Mutations in a nanobody against an ArpU family transcriptional regulator

The site addressed here, on an ArpU family transcriptional regulator from Paenibacillus antarcticus, poses a problem of mixed chemistry. Its largely helical surface interleaves hydrophobic side chains with acidic and neutral polar ones, so a binder must cover the former without stranding the latter away from water. All structures and binding outcomes below are computed predictions, not measurements.

Target sequence: MGAMEQLELFPKATESDIELAIQFLIEYPEMMAALKAMDRIGELSPSQKLLYASYKDKVETINIAVSSIIDEEVKDIIQHRYFKVSRRKYTVMRFQGKMSESTIDRRIEKGLITITNTLKVAGII

Starting nanobody (VHH) sequence: QVQLQESGGGLVQAGGSLRLSCAASGSILSLSAMGWYRQAPGKQREFVAISRSSKALYAGSVKGRFTISRDNAKNTVYLQMNSLEPEDTAVYYCNVNQNLQGYWGQGTQVTVSA

Backbone model:
Amino acid sequence: MGAMEQLELFPKATESDIELAIQFLIEYPEMMAALKAMDRIGELSPSQKLLYASYKDKVETINIAVSSIIDEEVKDIIQHRYFKVSRRKYTVMRFQGKMSESTIDRRIEKGLITITNTLKVAGII
Amino acid sequence: QVQLQESGGGLVQAGGSLRLSCAASGSILSLSAMGWYRQAPGKQREFVAISRSSKALYAGSVKGRFTISRDNAKNTVYLQMNSLEPEDTAVYYCNVNQNLQGYWGQGTQVTVSA
């Protein structure tokens, strides 16, 4: 039974962590739309204020996580896959002239690992 | 379009302190996050600190020594760096993250001598 020091010492994304991160990426546009709608209202109920704070934290952290992807090609593929289209096949079609489908999948995975690690450190996951 | 201007870098002895500033101008969104990265010679750029509306995030190597703060009225982020070590020597880059985009300044040199 080793001491569980910190996730920062062993910031390794599990498969379930990655699946949860993907769910947050998919929800990002909806959270953005909700924040914009609540900005227009101006006066929020206590429950709306809690939701607003939660959504704002998630949106800000997703912006950081995507920006933290250093490899520009990986970042481009992630941005296309999760924020430009809704289905993997469209990303494959977009990038297959430059690299194999298996390479596209590996780069998506690399980007997701980076994003997941950021979300874990931030306490979103 | 976002423009970032860092200042406050310089030469300091180990154990000393520096305060970096970064003023952002242009189209800064309300849902923006501002922070700092650094790059030492021959190394990849690494995360230092990010200011969020909730709790700020710090790299483990700077936690407890560096403090990030933000003045939203001025769109300016600050990095107070205490107990500086030679390993903190790097170019420090200001960063704004908004709408899934990252914007970067030109950097400010921080040099910590023994």

Numbering is sequential along each chain and follows no antibody scheme. Mutations always refer to the binder, and each mutant is built on and compared with the best design so far.

Initially, binder Leu31 in CDR1 and Leu100 in CDR3 rest on largely hydrophobic patches. CDR2 faces target Asp57, Glu60 and Thr61, while binder Ala33 and Ile50 cover target Ile64.

Mutant 1. The predicted call for p.Leu31Asn with p.Leu100Asn is greatly reduced binding. Binder Leu31 lies against target Met32, Leu35, Lys56 and Val59, and Leu100 against target Tyr28, Val66 and Phe83. The mutant has no reliable placement on the target, plausibly because polar amides are poor substitutes for leucine on such greasy surfaces.

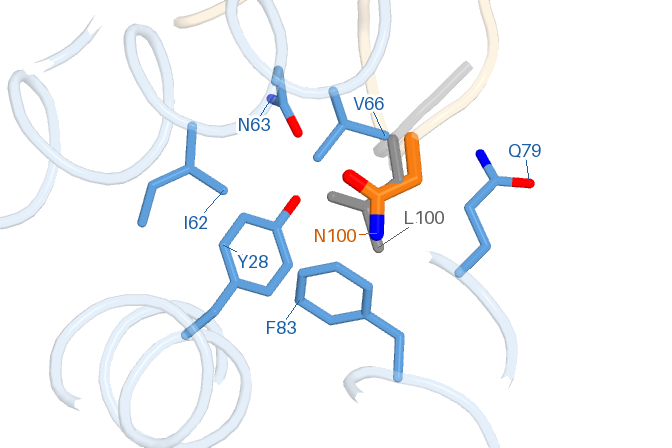
p.Leu100Asn, overlaid on the earlier pose near target Tyr28, Val66 and Phe83, with the old side chain gray, the new one orange and target residues blue. Dashes in these pictures mark polar contacts in a single prediction; the description keeps to bonds found in a majority of the models.

Mutant 2. Predicted affinity after p.Ser53Ile and p.Asn97Leu is sharply reduced. Binder Ser53 in CDR2 hydrogen-bonds to target Glu60, and Asn97 in CDR3 to target Ser67. Neither replacement side chain can form such bonds, which may be why the model finds no convincing complex.

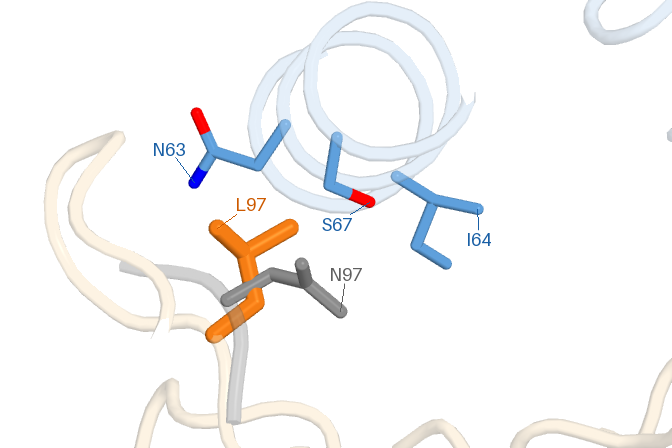
p.Asn97Leu beside target Asn63, Ile64 and Ser67.

Mutant 3. Binding with p.Ser54Leu and p.Gln101Glu is predicted to worsen greatly. Binder Ser54 in CDR2 hydrogen-bonds to target Asp57, while Gln101 in CDR3 only grazes target Ser67 and Gln79. No dependable pose emerges. Leucine forfeits that bond and glutamate adds a charge with no evident partner, so either could be responsible.

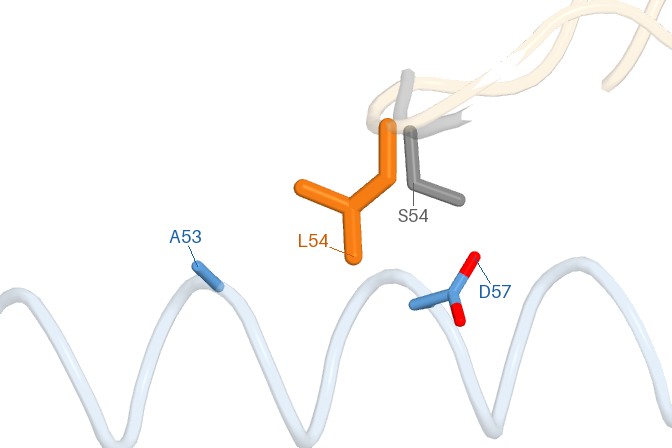
p.Ser54Leu near target Ala53 and Asp57.

Mutant 4. For p.Asn99Ile with p.Leu100Val in CDR3, the prediction is a large loss of binding. Binder Asn99 makes only glancing contact with target Tyr28, Met32 and Asn63. Valine keeps position 100 hydrophobic but may be too short for the patch leucine covers. With the docking uncertain, this remains an inference.

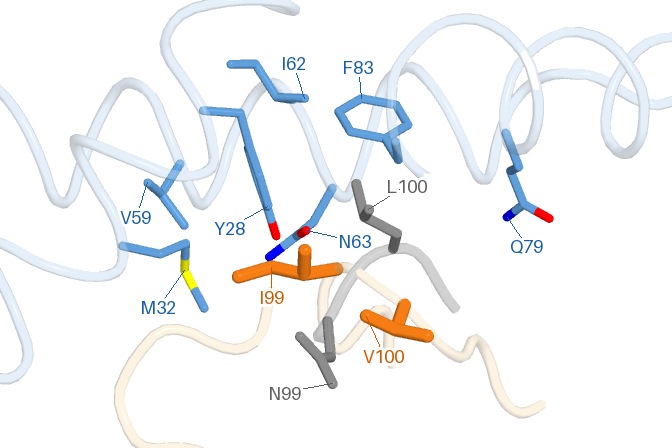
p.Leu100Val and p.Asn99Ile, overlaid on the earlier pose near target Tyr28, Met32, Asn63 and Phe83.

Mutant 5. Modelled affinity after p.Leu57Phe and p.Leu100Tyr is much lower. Binder Leu57 in CDR2 sits against the small target Ala122. Both mutations replace a fitted leucine with a larger, rigid ring, and crowding at either site could account for the lack of a credible pose. The starting design remains the best so far.

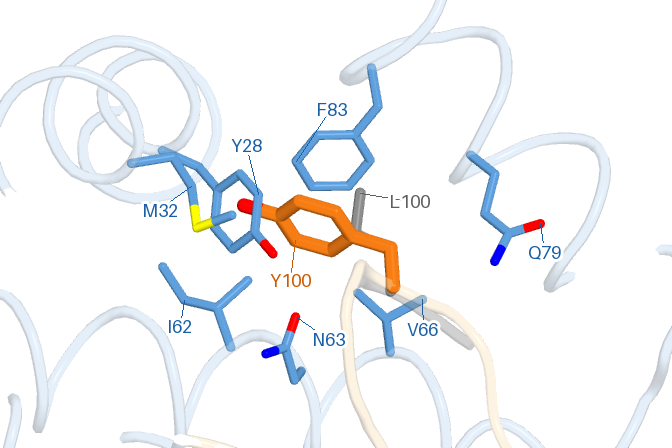
p.Leu100Tyr, overlaid on the earlier pose among target Tyr28, Val66, Gln79 and Phe83.

Mutant 6. Binding with p.Arg52Leu and p.Lys55Arg in CDR2 is predicted to improve greatly. Binder Arg52 forms a salt bridge with target Asp57, hydrogen-bonds to target Thr61 and leans on target Ile64, whereas Leu52 merely brushes this area. Arg55 takes over the salt bridge and also bonds to the backbone of target Ala122, where Lys55 had no stable contact. Binder Ser54 loses its bond to target Asp57, and Asn97 its packing on target Ser67. The charge seems better placed at position 55, where it links two parts of the target, although neither mutation is tested alone. Both are carried forward.

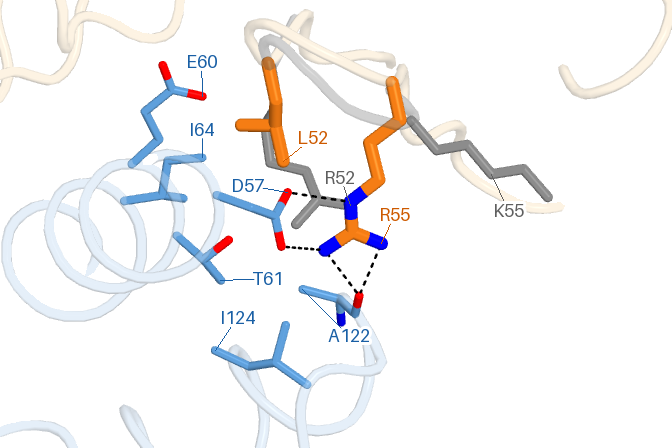
p.Arg52Leu and p.Lys55Arg with target Asp57, Glu60, Thr61, Ile64 and Ala122.

Mutant 7. The predicted call for p.Ile50Arg with p.Leu57Glu in CDR2 is much weaker binding. Binder Arg50 still lies on target Ile64, as isoleucine does, but brings a charge to a nonpolar contact. Glu57 gives up leucine's hold on target Ala122, and binder Arg55 loses its bond to that residue's backbone. Charges appear ill suited to this hydrophobic stretch.

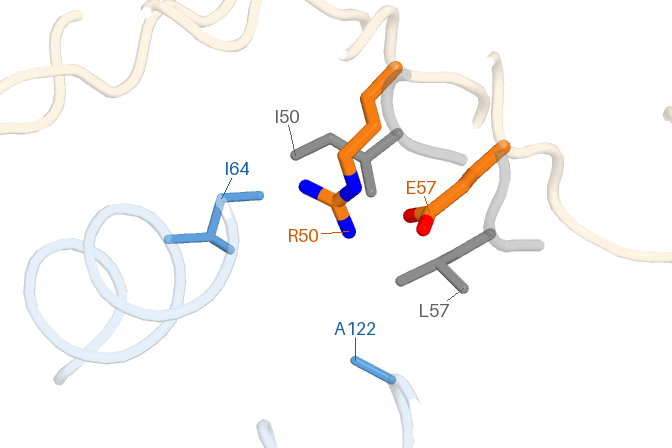
p.Ile50Arg and p.Leu57Glu with target Ile64 and Ala122.

Mutant 8. Predicted affinity after p.Arg55Leu and p.Gln98Asn falls steeply, and the binder cannot be placed with confidence. Binder Gln98 in CDR3 has only marginal contact with target Asn63. The likelier cause is therefore Leu55, whose side chain can neither pair with target Asp57 nor bond to the target Ala122 backbone.

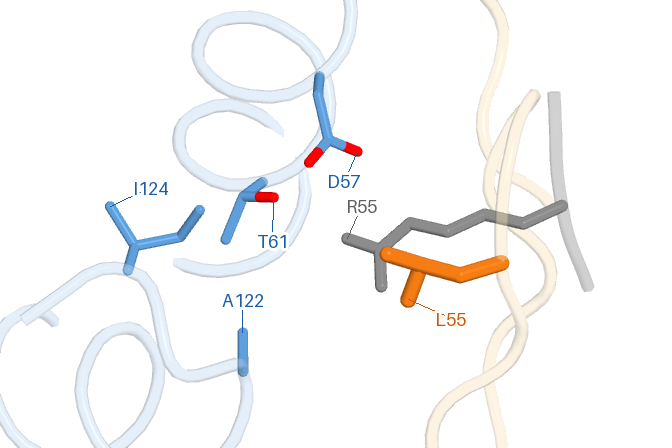
p.Arg55Leu near target Asp57, Thr61, Ala122 and Ile124.

Mutant 9. Binding with p.Arg55Gly and p.Gly102Arg is expected to worsen greatly, with no trustworthy pose. Glycine removes the side chain that reaches target Asp57 and Ala122. Binder Gly102 in CDR3 just skims target Ser67, and an arginine there may add crowding or restrict the loop.

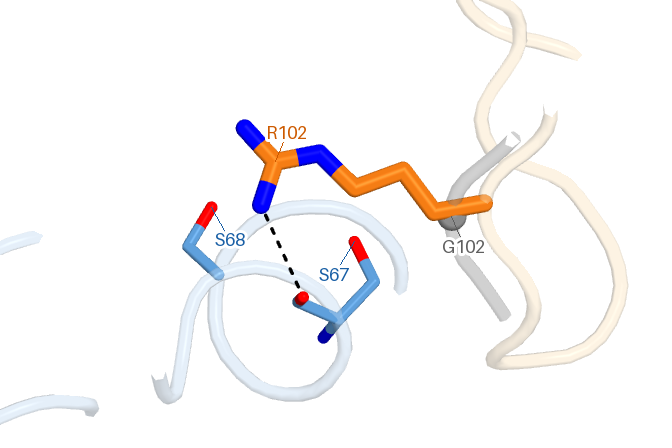
p.Gly102Arg beside target Ser67 and Ser68.

Mutant 10. For p.Leu31Phe with p.Ser32Asn in CDR1, the prediction is enhanced binding. Binder Phe31 keeps leucine's contacts with target Met32, Leu35 and Lys56. It also regains two seen in the starting design, packing on target Val59 and a backbone hydrogen bond to target Asn63. Binder Asn32, like serine, scarcely meets target Glu60. In the framework, Tyr37 gains a hydrogen bond and packing with target Ser68, and Arg45 settles on target Ile70. Binder Ser53 releases target Lys56, and Asn97 loses its packing on target Ile64 and its bond to target Ser67. Fuller coverage by the ring is a plausible explanation, though its contribution is not isolated. Both mutations join the best design so far.

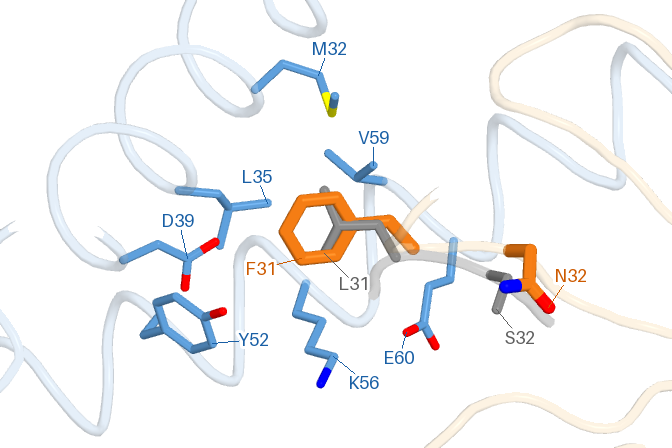
p.Leu31Phe and p.Ser32Asn with target Met32, Leu35, Lys56, Val59 and Glu60.

Mutant 11. Computed affinity after p.Ala33Lys and p.Gln101Arg is greatly reduced. Binder Ala33 in CDR1 fits against target Ile64, where a long, charged lysine probably lacks room. Arginine may also disturb the hydrogen bond that binder Gln101 now makes to target Gln79. No well-defined complex is available to distinguish these possibilities.

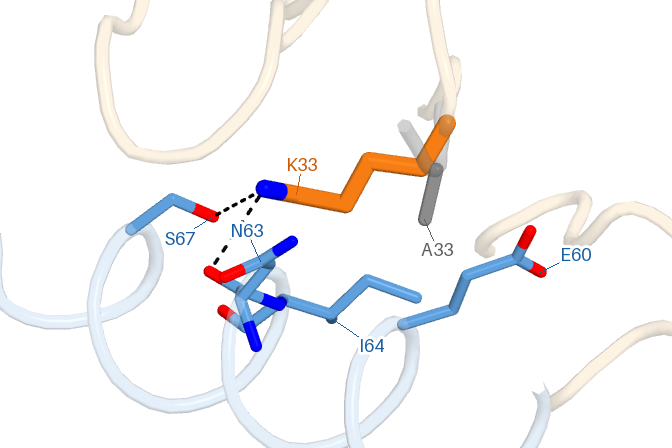
p.Ala33Lys near target Glu60, Asn63, Ile64 and Ser67.

Mutant 12. Binding with p.Arg55Lys and p.Leu100Thr is predicted to worsen greatly. Binder Lys55 retains both of arginine's interactions, while the shorter Thr100 keeps target Val66 and Phe83 but loses target Tyr28. Binder Phe47 also leaves target Val121, and Asn95 leaves target Ser67 and Ser68. The contacts point toward position 100, without clearing the lysine.

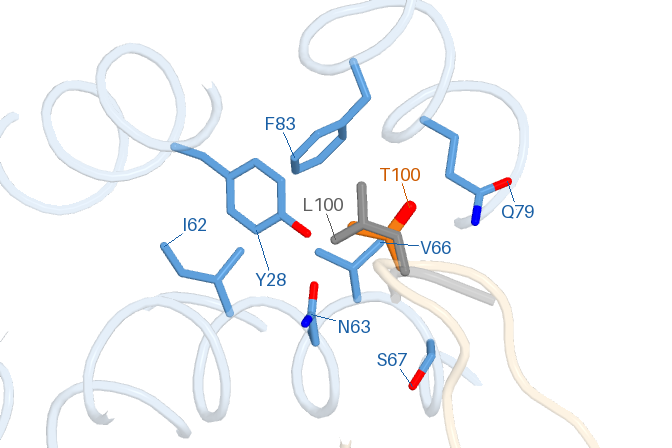
p.Leu100Thr with target Tyr28, Val66, Gln79 and Phe83.

Mutant 13. The predicted call for p.Leu52Gly with p.Ser53Leu in CDR2 is reduced binding. Binder Leu52 by now rests on target Glu60, which glycine hardly reaches. Leu53 keeps the backbone bond to that glutamate but lacks serine's side-chain bond. The pose moves, and binder Phe31 comes away from target Met32, Leu35 and Lys56. New contacts, from binder Ser54 to target Glu60 and binder Leu100 to target Asn63, apparently do not compensate.

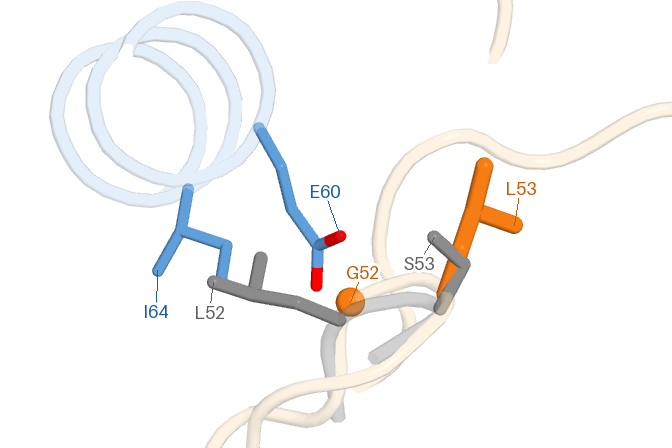
p.Ser53Leu and p.Leu52Gly beside target Glu60 and Ile64, with the old binder overlaid on the new pose.

Mutant 14. Predicted affinity after p.Arg55Ile and p.Leu57Val is much reduced. Binder Ile55 lies against target Ala122 but makes neither of arginine's polar interactions, and Val57 moves from target Ala122 to Val121. Binder Ser54 recovers its bond to target Asp57, while Asn95 loses its bond to target Ser67. Packing and a neutral hydrogen bond seem a poor exchange for the salt bridge.

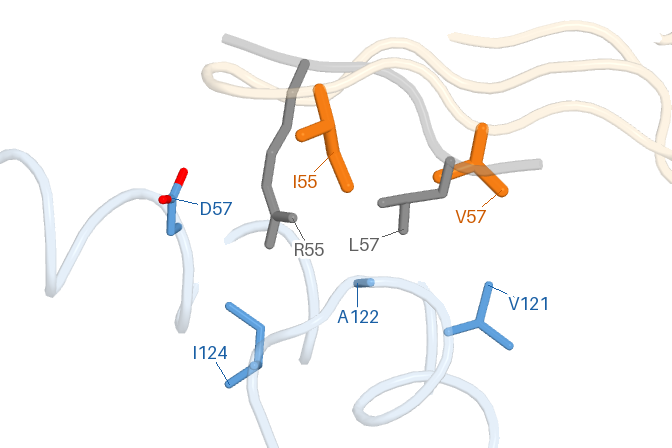
p.Arg55Ile and p.Leu57Val with target Asp57, Val121, Ala122 and Ile124.

Mutant 15. Binding with p.Gly35Ala and p.Asn95Ser is expected to worsen greatly. Binder Gly35 in CDR1 grazes target Ile64, and Asn95 in CDR3 bonds to target Ser67 and packs on Ser68. Neither replacement holds a lasting contact, serine perhaps being too short. Binder Tyr37 loses its bond to target Ser68, Trp104 its packing there, and Phe31 its backbone bond to target Asn63. These losses appear to outweigh binder Asn97's return to target Ile64 and Ser67.

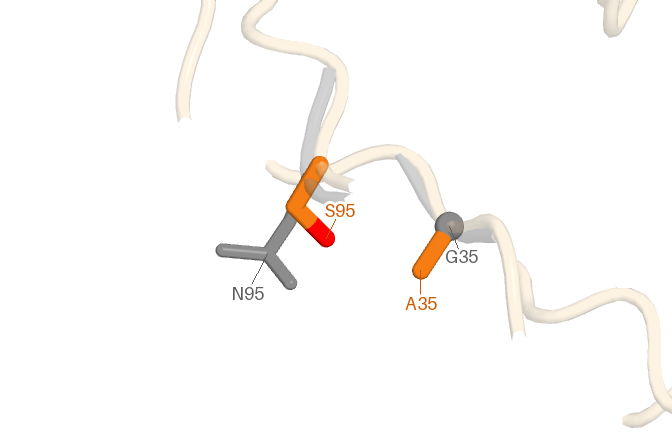
p.Asn95Ser and p.Gly35Ala, with the old binder overlaid on the new pose and no target residue near enough to draw.

Mutant 16. For p.Arg55Gln with p.Leu100Met, the prediction is greatly reduced binding. Binder Gln55 keeps the bond to the target Ala122 backbone but, being neutral, forms no salt bridge. Met100 covers leucine's patch plus target Asn63, and its backbone bond switches from target Gln79 to Asn63. The binder repositions, with Ser30 gaining bonds to target Asp39, Tyr52 and Lys56. Meanwhile, binder Tyr37 leaves target Ser68 and Phe31 loses its bond to target Asn63. The missing charge is a reasonable suspect, though methionine may contribute.

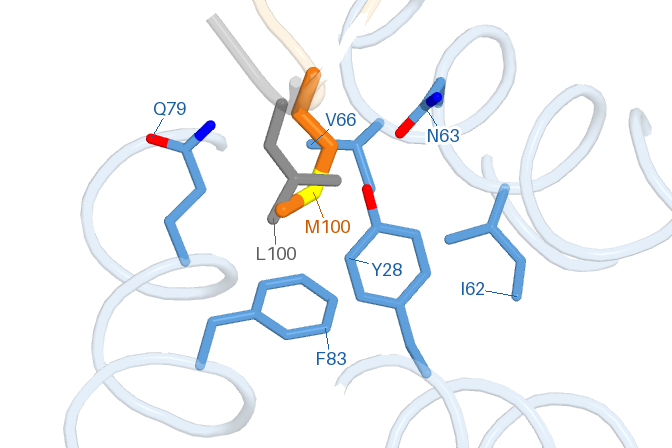
p.Leu100Met among target Tyr28, Asn63, Val66, Gln79 and Phe83.

The best design overall is mutant 10, carrying p.Leu31Phe, p.Ser32Asn, p.Arg52Leu and p.Lys55Arg. It is predicted to bind far better than the starting nanobody, and its interface is modelled with confidence.

Final sequence: QVQLQESGGGLVQAGGSLRLSCAASGSILSFNAMGWYRQAPGKQREFVAISLSSRALYAGSVKGRFTISRDNAKNTVYLQMNSLEPEDTAVYYCNVNQNLQGYWGQGTQVTVSA

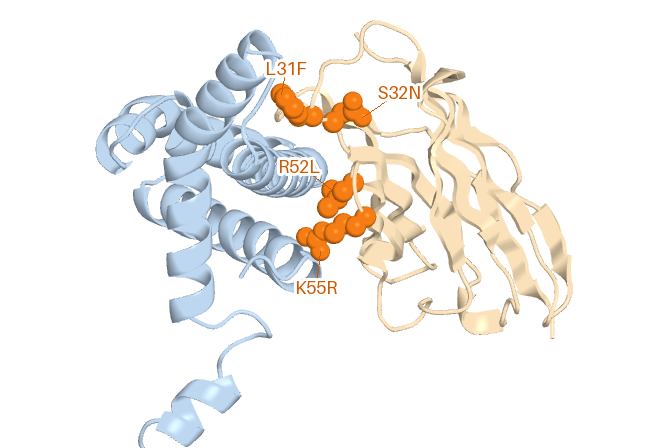
The whole final complex, with the target pale blue, the binder pale orange and side chains that differ from the start as orange spheres.

Because every mutant carries two mutations, preferences at single positions are inferred. The predictions favor two hydrophobic anchors on the binder: phenylalanine at 31, over target Met32, Leu35 and Val59, and leucine at 100, over target Tyr28, Val66 and Phe83. They also favor arginine at 55, linking target Asp57 to the target Ala122 backbone, together with leucine at 52.

Supporting nonpolar contacts come from binder Ala33 and Ile50 on target Ile64, Leu57 on target Ala122, and Phe47 on target Val121. The polar target residues are best met by hydrogen-bonding side chains, with binder Ser53 at Glu60, Asn95 at Ser67, Tyr37 at Ser68 and Gln101 at Gln79. The predictions argue against a neutral residue at binder position 55, charges at 33, 50 or 57, and hydrophobic replacement of Ser53. Every mutant that replaces Leu100, whether with a smaller, larger or more polar side chain, is predicted to bind far less well.